The binder covered a largely helical surface of a Streptomyces peptidoglycan-binding protein, where a patch of leucines and aromatic side chains was bordered by acidic residues and loops.

Target sequence: MDDDEIDRHVFEKLDEMEGVLTTRPEFGDFASWPANAQLATLSMCWALGPKFPFPKFQGHVASRNWVGAADECHFTPDVGTIIIRNKLDRAHLLLADKVEVQGLPTEQIALDLSDVFGVQGALLTLGFKPLAQDGADGPRTRGKVTEFQSANGLAQNGAFNDPDTVSGLASQLSGLGFTVFGV

Starting minibinder, 65 residues in three helices: MPDTFKSIEEAAEAMIELRQKAARSGNPKHYFAAILLREEVLEAERTGEISERALNYFRLIGEEL

Backbone model:
């Protein structure tokens, strides 16, 4: 979305893009996809428009091969904010695969705590801001991990992969209704 | 009905609420809107300025909350 669409609601725009997307053969059952696959695909629609020409991605989603789709969702050139978008879209498609393969509820958004990128997203979801979700374990990330640890009576070591910290994040996110991986 | 965010802090709170609302609703569009807000909140916090694009997103998303 850009400035010439100032009168349109974000959700109206998303609904319109979904409407166009679902007229395409590979996307007809979009609403039945795991929530994470819908997320990644909406992200692509937002950046490129719903008619984006990604034939390999399209073939993968048509066969519900979310891992293959994760390998084909990236934009080029891979610079600036596109790097983070590409990483996020890939992560969501990989989570869509885990949800589907394990027979978990497809309507629940899945989160992954197995790396710093996922833990950053978890911290943001739980209100530990400001924080970039960039996959870098820098001072701000370690600070927000420490804030979570302090708030929860945990050892304040700032380590995103501390087992008690990961368990605490998972417990709170599951309590909100997320599916949680990477414990 | 329509609300607009009056500060970066209000937008950041809406971003958190949208992430959590997505879990309750099962609607991935709520989570995607939170992703858009996060990018604009982070940029505004880094620069100390709210861009015209960020103001537009804050307004549009605030109206839906």
């Amino acid at each position: 979305m850009d400035d010439d669409e100032i009168d349109r609601h974000v959700f109206e725009k998303l609904d319109e893009m979904e409407g166009v997307l679902t007229t395409r053969p590979e996307f007809g059952d979009f609403a039945s996809w795991p929530a994470n696959a819908q997320l990644a695909t909406l992200s692509m629609c937002w950046a490129l428009g719903p008619k984006f020409p990604f034939p390999k991605f399209q073939g993968h989603v048509a066969s519900r091969n979310w891992v293959g789709a994760a390998d084909e969702c990236h934009f080029t050139p891979d610079v600036g904010t596109i790097i983070i978008r590409n990483k996020l879209d890939r992560a969501h498609l990989l989570l869509a695969d885990k949800v589907e393969v394990q027979g978990l509820p497809t309507e629940q958004i899945a989160l992954d705590l197995s790396d710093v990128f996922g833990v950053q997203g978890a911290l943001l979801t739980l209100g530990f801001k400001p924080l970039a979700q960039d996959g870098a374990d820098g001072p701000r990330t370690r600070g927000k991990v420490t804030e979570f640890q302090s708030a929860n009576g945990l050892a304040q070591n700032g380590a995103f992969n501390d087992p008690d910290t990961v368990s605490g994040l998972a417990s709170q996110l599951s309590g909100l209704g997320f599916t949680v991986f990477g414990v | 009905m329509p609300d607009t965010f009056k500060s970066i802090e209000e937008a950041a709170e809406a971003m958190i609420e949208l992430r959590q609302k997505a879990a309750r609703s099962g609607n991935p569009k709520h989570y995607f809107a939170a992703i858009l807000l996060r990018e604009e909140v982070l940029e505004a916090e880094r620069t100390g300025e709210i861009s015209e694009r960020a103001l537009n997103y804050f307004r549009l998303i605030g109206e839906e909350l």

The binder's helix 2 lay across target F11, L14, L39 and W46. Helix 1 ran along target L124 to K129, and helix 3 met the target's N-terminal loop. Structures and outcomes alike were computed: a prediction, rather than an assay, settled each verdict. Each round started from the best design so far, called the template.

## Round 1: I16Y/R24Q

In helix 1, I16 rested against target G127 and K129, while R24 grazed target L176. With I16Y/R24Q the modelled interaction got stronger, and this became the template. Y16 kept the same partners, and Q24 hydrogen-bonded to the backbone of target L176. Either that bond or the broader aromatic surface may have helped.

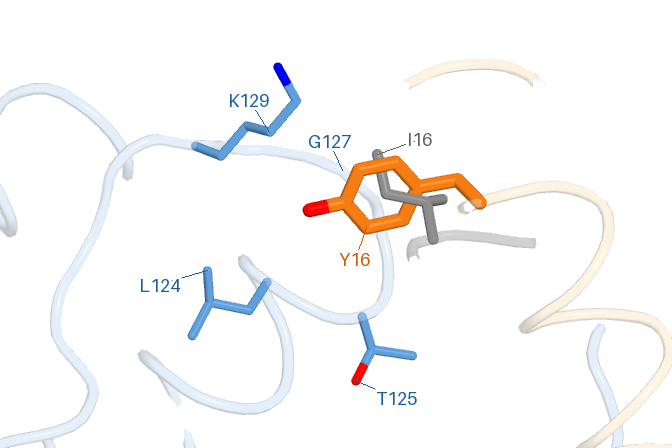
I16Y beside target G127 and K129, with the old side chain gray, the new one orange and target residues blue. Throughout, dashed lines are the polar contacts of just the one model drawn; the discussion ignores those that don't recur across predictions.

## Round 2: K29R

K29 in helix 2 touched target L14 and formed salt bridges with target D15 and E18. The K29R variant was predicted to bind far worse. Arginine kept both bridges but lost L14, suggesting that, in this template, side-chain fit mattered as well as charge.

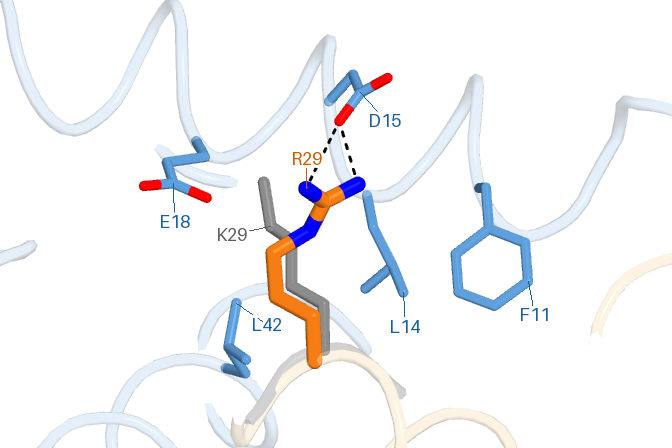
K29R among target F11, L14, D15 and E18.

## Round 3: R59K/E64N

These changes fell in helix 3, where R59 brushed target R8 and E64 lay against target F11. The modelled interaction got weaker. N64 still met F11, but K59 had no lasting partner, and binder R53 lost its salt bridge to target D7. Helix 3 may have loosened through either change.

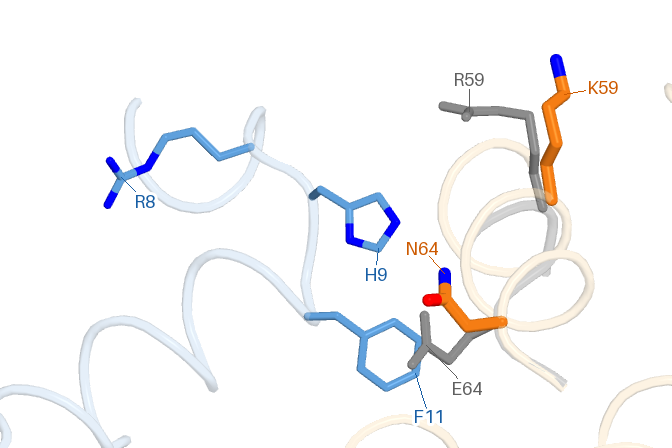
R59K/E64N near target R8, H9 and F11.

## Round 4: G26R

G26, in the loop between the first two helices, only skimmed target E107. G26R was predicted to be very harmful. Arginine formed a salt bridge with E107, but the hydrogen bonds from binder R19 and Q24 to target T125 and L176 disappeared. The new bridge may have come at the expense of helix 1's hold.

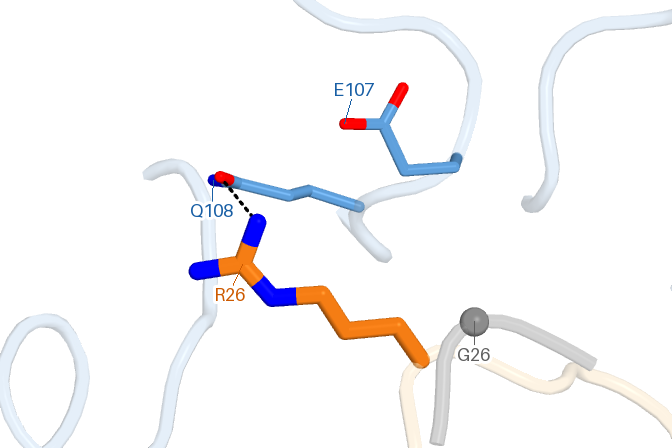
G26R beside target E107 and Q108.

## Round 5: F32W

F32 in helix 2 nestled among target L14, L39, L42, S43 and W46. With F32W, predicted binding was far worse. The binder could not be placed reliably, perhaps because the larger ring overfilled this pocket.

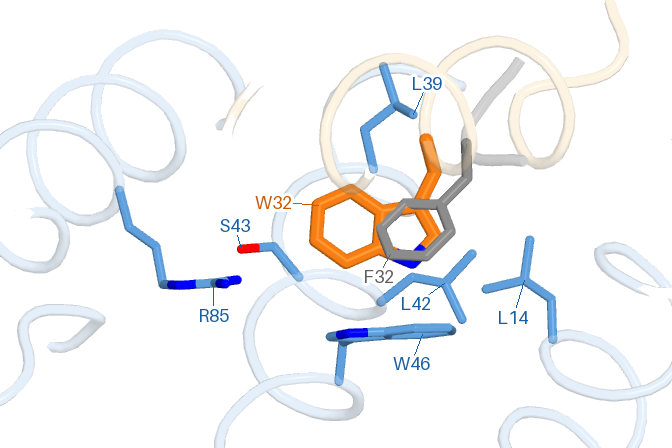
F32W with target L14, L39, L42, S43 and W46.

## Round 6: Q24W/F32P/E64K

Q24 bonded to the backbone of target L176, F32 filled the pocket, and E64 touched target F11. Replacing all three made the modelled interaction much weaker. No dependable arrangement emerged. Proline removes the ring and tends to break helices, making it a plausible but unisolated cause.

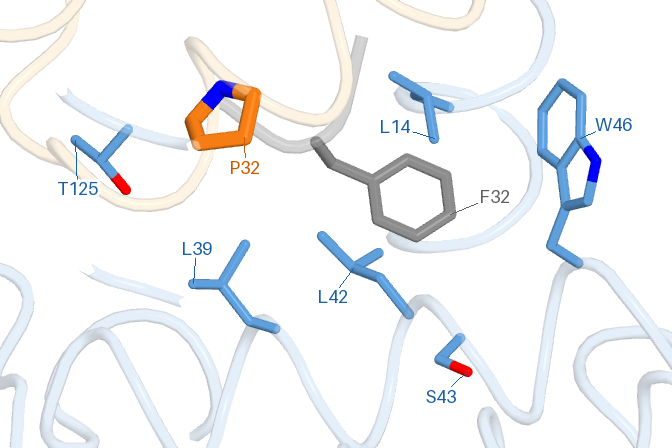
F32P laid onto the template's pose, near target L14, L39 and W46.

## Round 7: L42E/L60Y

The binder's L42, in helix 2, had no consistent partner, while L60 in helix 3 lay along target R8, H9 and V10. The pair of changes was predicted to be helpful and was carried forward. Y60 kept H9 and V10 and hydrogen-bonded to the backbone of target D7, whereas E42 stayed unengaged. The new bond offered the likelier explanation, though neither change was tried alone.

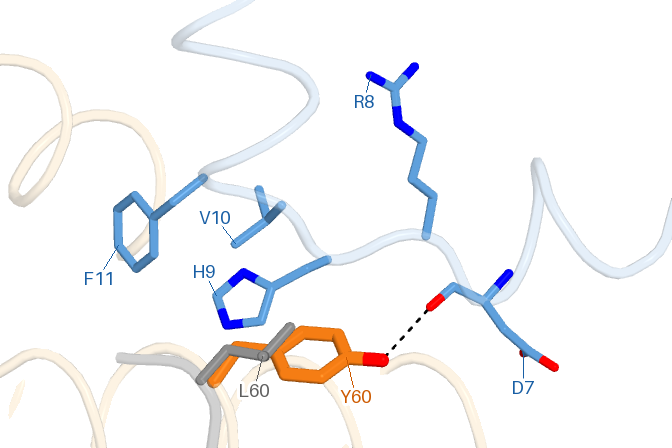
L60Y alongside target D7, R8, H9 and V10.

## Round 8: F32Y/A33E/L36E

Along helix 2, F32 occupied the pocket, A33 faced target V10 and F11, and L36 met target W46. This variant was predicted to bind much worse. Its position was uncertain, but pressing two carboxylates and a hydroxyl against nonpolar surface was probably costly.

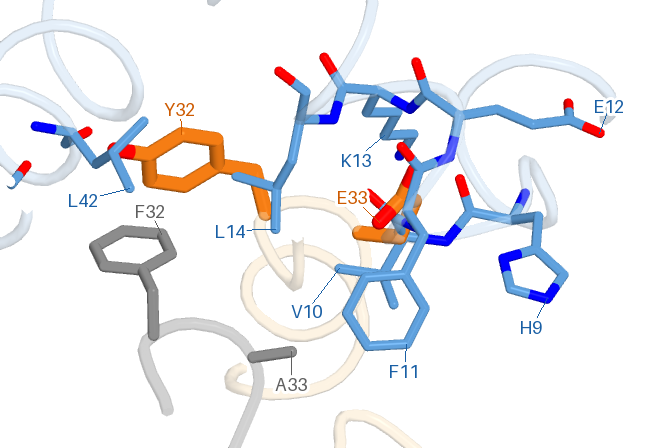
F32Y/A33E laid onto the template's pose, near target V10, F11 and L14.

## Round 9: K29E/R53I

K29 paired with target D15 and E18, and R53 in helix 3 just reached target I6. The modelled interaction became far weaker, leaving no trustworthy placement. Repulsion between E29 and the target's two acids seemed likely, although R53I could have contributed.

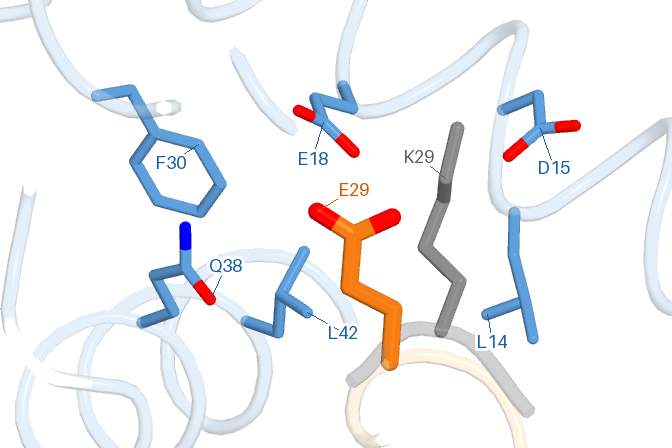
K29E with target L14, D15 and E18.

## Round 10: Y31R

Y31 in helix 2 sat against target L39, I109 and F178. Changing it to arginine was predicted to do considerable harm. R31 retained L39 and I109 and bonded to the backbone of target E107, but lost F178. A charged group may have suited this hydrophobic corner poorly.

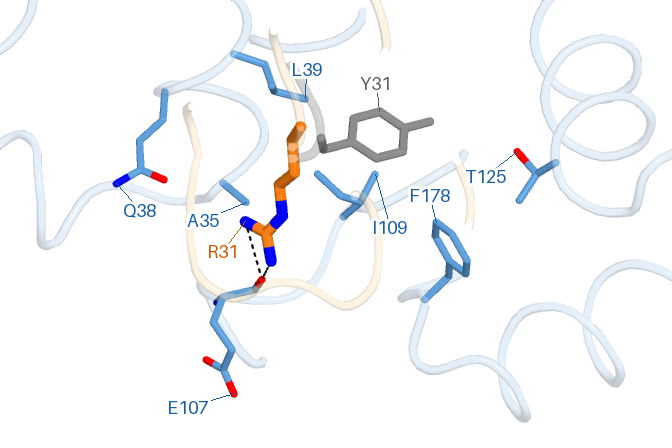
Y31R among target L39, E107, I109 and F178.

## Round 11: N56H/I61V

In helix 3, N56 lacked a stable contact and I61 leaned on target F11. Predicted binding was far worse after N56H/I61V. H56 reached target M1 and I6, V61 kept F11, and binder A33 lost target V10. These modest differences did not explain so large a drop.

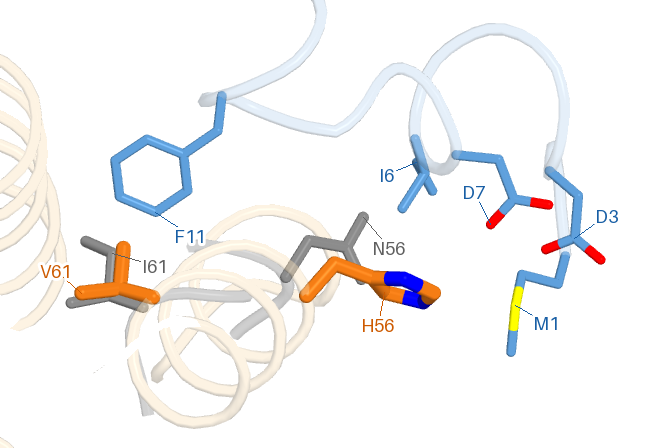
N56H/I61V near target M1, I6 and F11.

## Round 12: R19V/Y31V/E64W

R19 in helix 1 hydrogen-bonded to target T125, Y31 filled its hydrophobic corner, and E64 touched target F11. Together the changes were predicted to be harmless but offered no advantage, so the template stayed. V19 lost its contact and V31 kept only target L39, while W64 held F11 and added a hydrogen bond to target H9. Gains and losses may have cancelled.

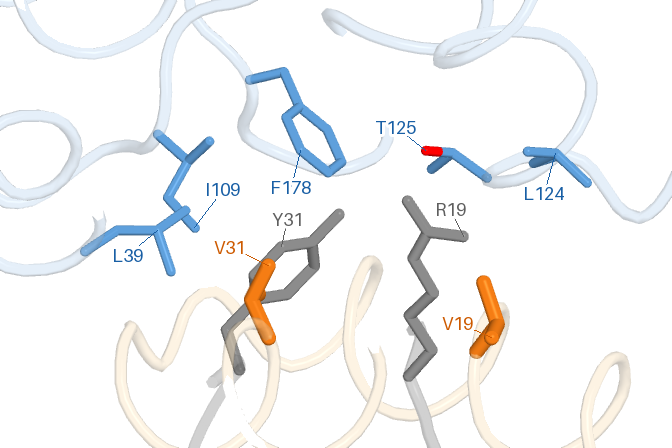
R19V/Y31V with target L39, I109, T125 and F178.

## Round 13: G26N/F32W/L36P

G26 lay at the edge of target E107, while F32 and L36 both met target W46. The modelled interaction weakened sharply, and no reliable complex was found. F32W had done the same alone, and a proline within helix 2 probably added strain.

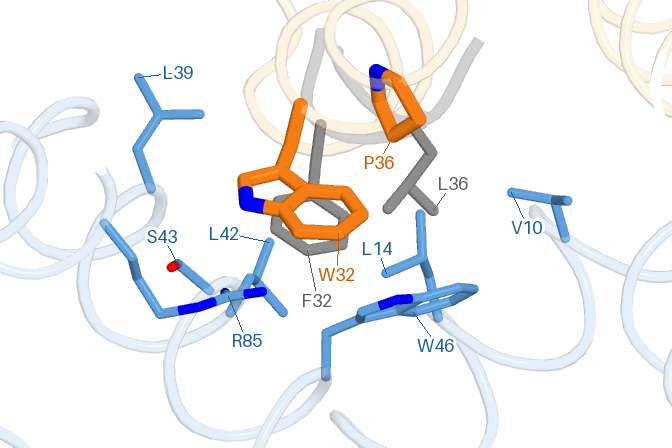
F32W/L36P near target L14, L39 and W46.

## Round 14: G26R/Y31Q/N56R

G26 skimmed target E107, Y31 contacted target L39, I109 and F178, and N56 had no regular partner. The combination was predicted to bind better and became the template.

The binder shifted on the target. R56 formed a salt bridge with target D7, Q31 kept L39 and I109, and R26 made only glancing contacts. Binder E13 also gained a bridge to target K129. Since G26R alone had been predicted to be very harmful, its effect apparently depended on the accompanying changes or the new position. No single change could be credited.

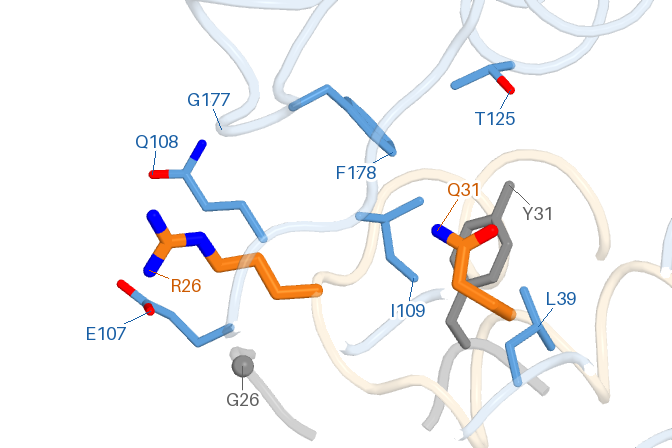
G26R/Y31Q among target L39, E107, I109 and G177.

## Round 15: Q20M/Q24Y/F32R

In helix 1, Q20 touched target G127 and Q24 bonded to the backbone of target T125. F32 now lay among target L14, S43, W46 and R85. The three changes were predicted to be severely harmful. Contacts could not be assigned with confidence, but burying arginine in a mostly nonpolar pocket beside target R85 was a likely liability.

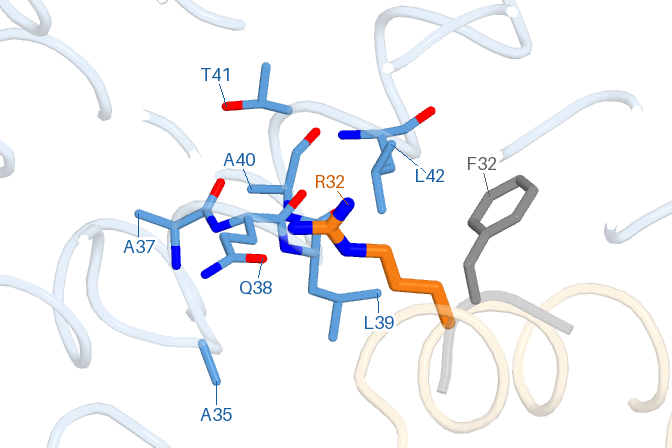
F32R laid onto the template's pose, near target Q38, L39 and L42.

## Round 16: R19H

R19 by now rested on target L124. R19H strengthened the modelled interaction and was kept. Histidine itself scarcely reached L124, but binder Q20 gained a hydrogen bond to the backbone of target L126, and binder Q31 gained one to target Q108. The benefit seemed indirect, with the shorter side chain perhaps letting other residues settle.

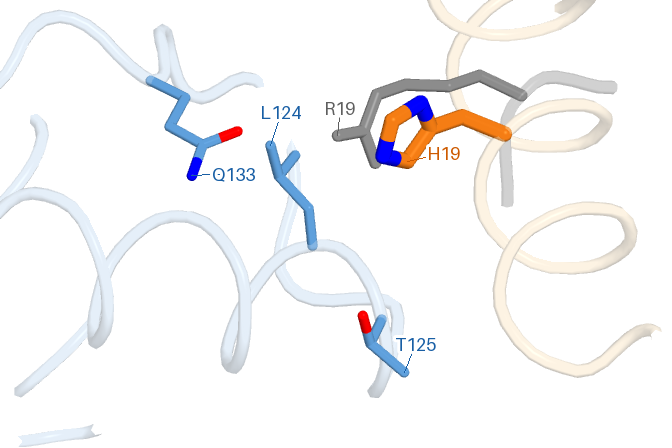
R19H beside target L124, T125 and Q133.

## Round 17: K29R/Y60D

K29 touched target F11 and L14 and bridged to target D15 and E18, while Y60 met target H9. Predicted binding was essentially unchanged, and the template was retained. R29 lost E18 but kept the rest, including L14, unlike in round 2. D60 bonded to the backbone of target V10. Either the shifted template tolerated arginine, or D60 offset its cost.

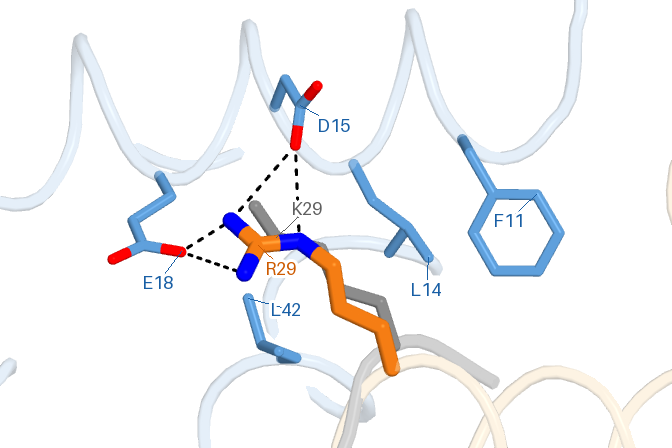
K29R with target F11, L14, D15 and E18.

## The resulting design

The best design came from round 16. It carried I16Y/R19H/R24Q/G26R/Y31Q/L42E/N56R/L60Y and was predicted to bind far better than the start.

Final sequence: MPDTFKSIEEAAEAMYELHQKAAQSRNPKHQFAAILLREEVEEAERTGEISERALRYFRYIGEEL

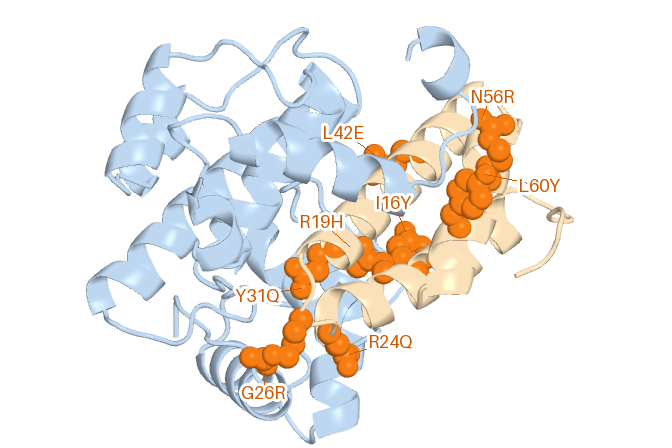
The final complex, with the target pale blue, the binder pale orange and side chains that differ from the start as orange spheres.

## What the target wanted

The predictions favored an intact helix 2 with a nonpolar core: F32 in the pocket by target L14 and W46, A33 against target F11, and L36 against W46. Beside them, lysine was the best-supported choice at binder position 29, combining hydrophobic contact with salt bridges to target D15 and E18. Position 31 accepted several uncharged side chains against target L39, at least alongside other changes.

Around this core, the favored design placed Y16 along target K129 to L131, Q20 and Q24 on target backbone, Y60 on target H9, and a histidine instead of arginine at position 19. Charges were paired, with binder E13 and E17 facing target K129, E39 facing target R85, and R56 facing target D7. Of the retained changes, only R19H was predicted to help in isolation.

The predictions argued against replacing F32, putting prolines or acids into the nonpolar core, reversing the charge at 29, or placing arginine at 31, though several of these were tried only in combination. They also disfavored R59K/E64N and N56H/I61V in helix 3, and an added salt bridge did not by itself ensure a stronger modelled interaction.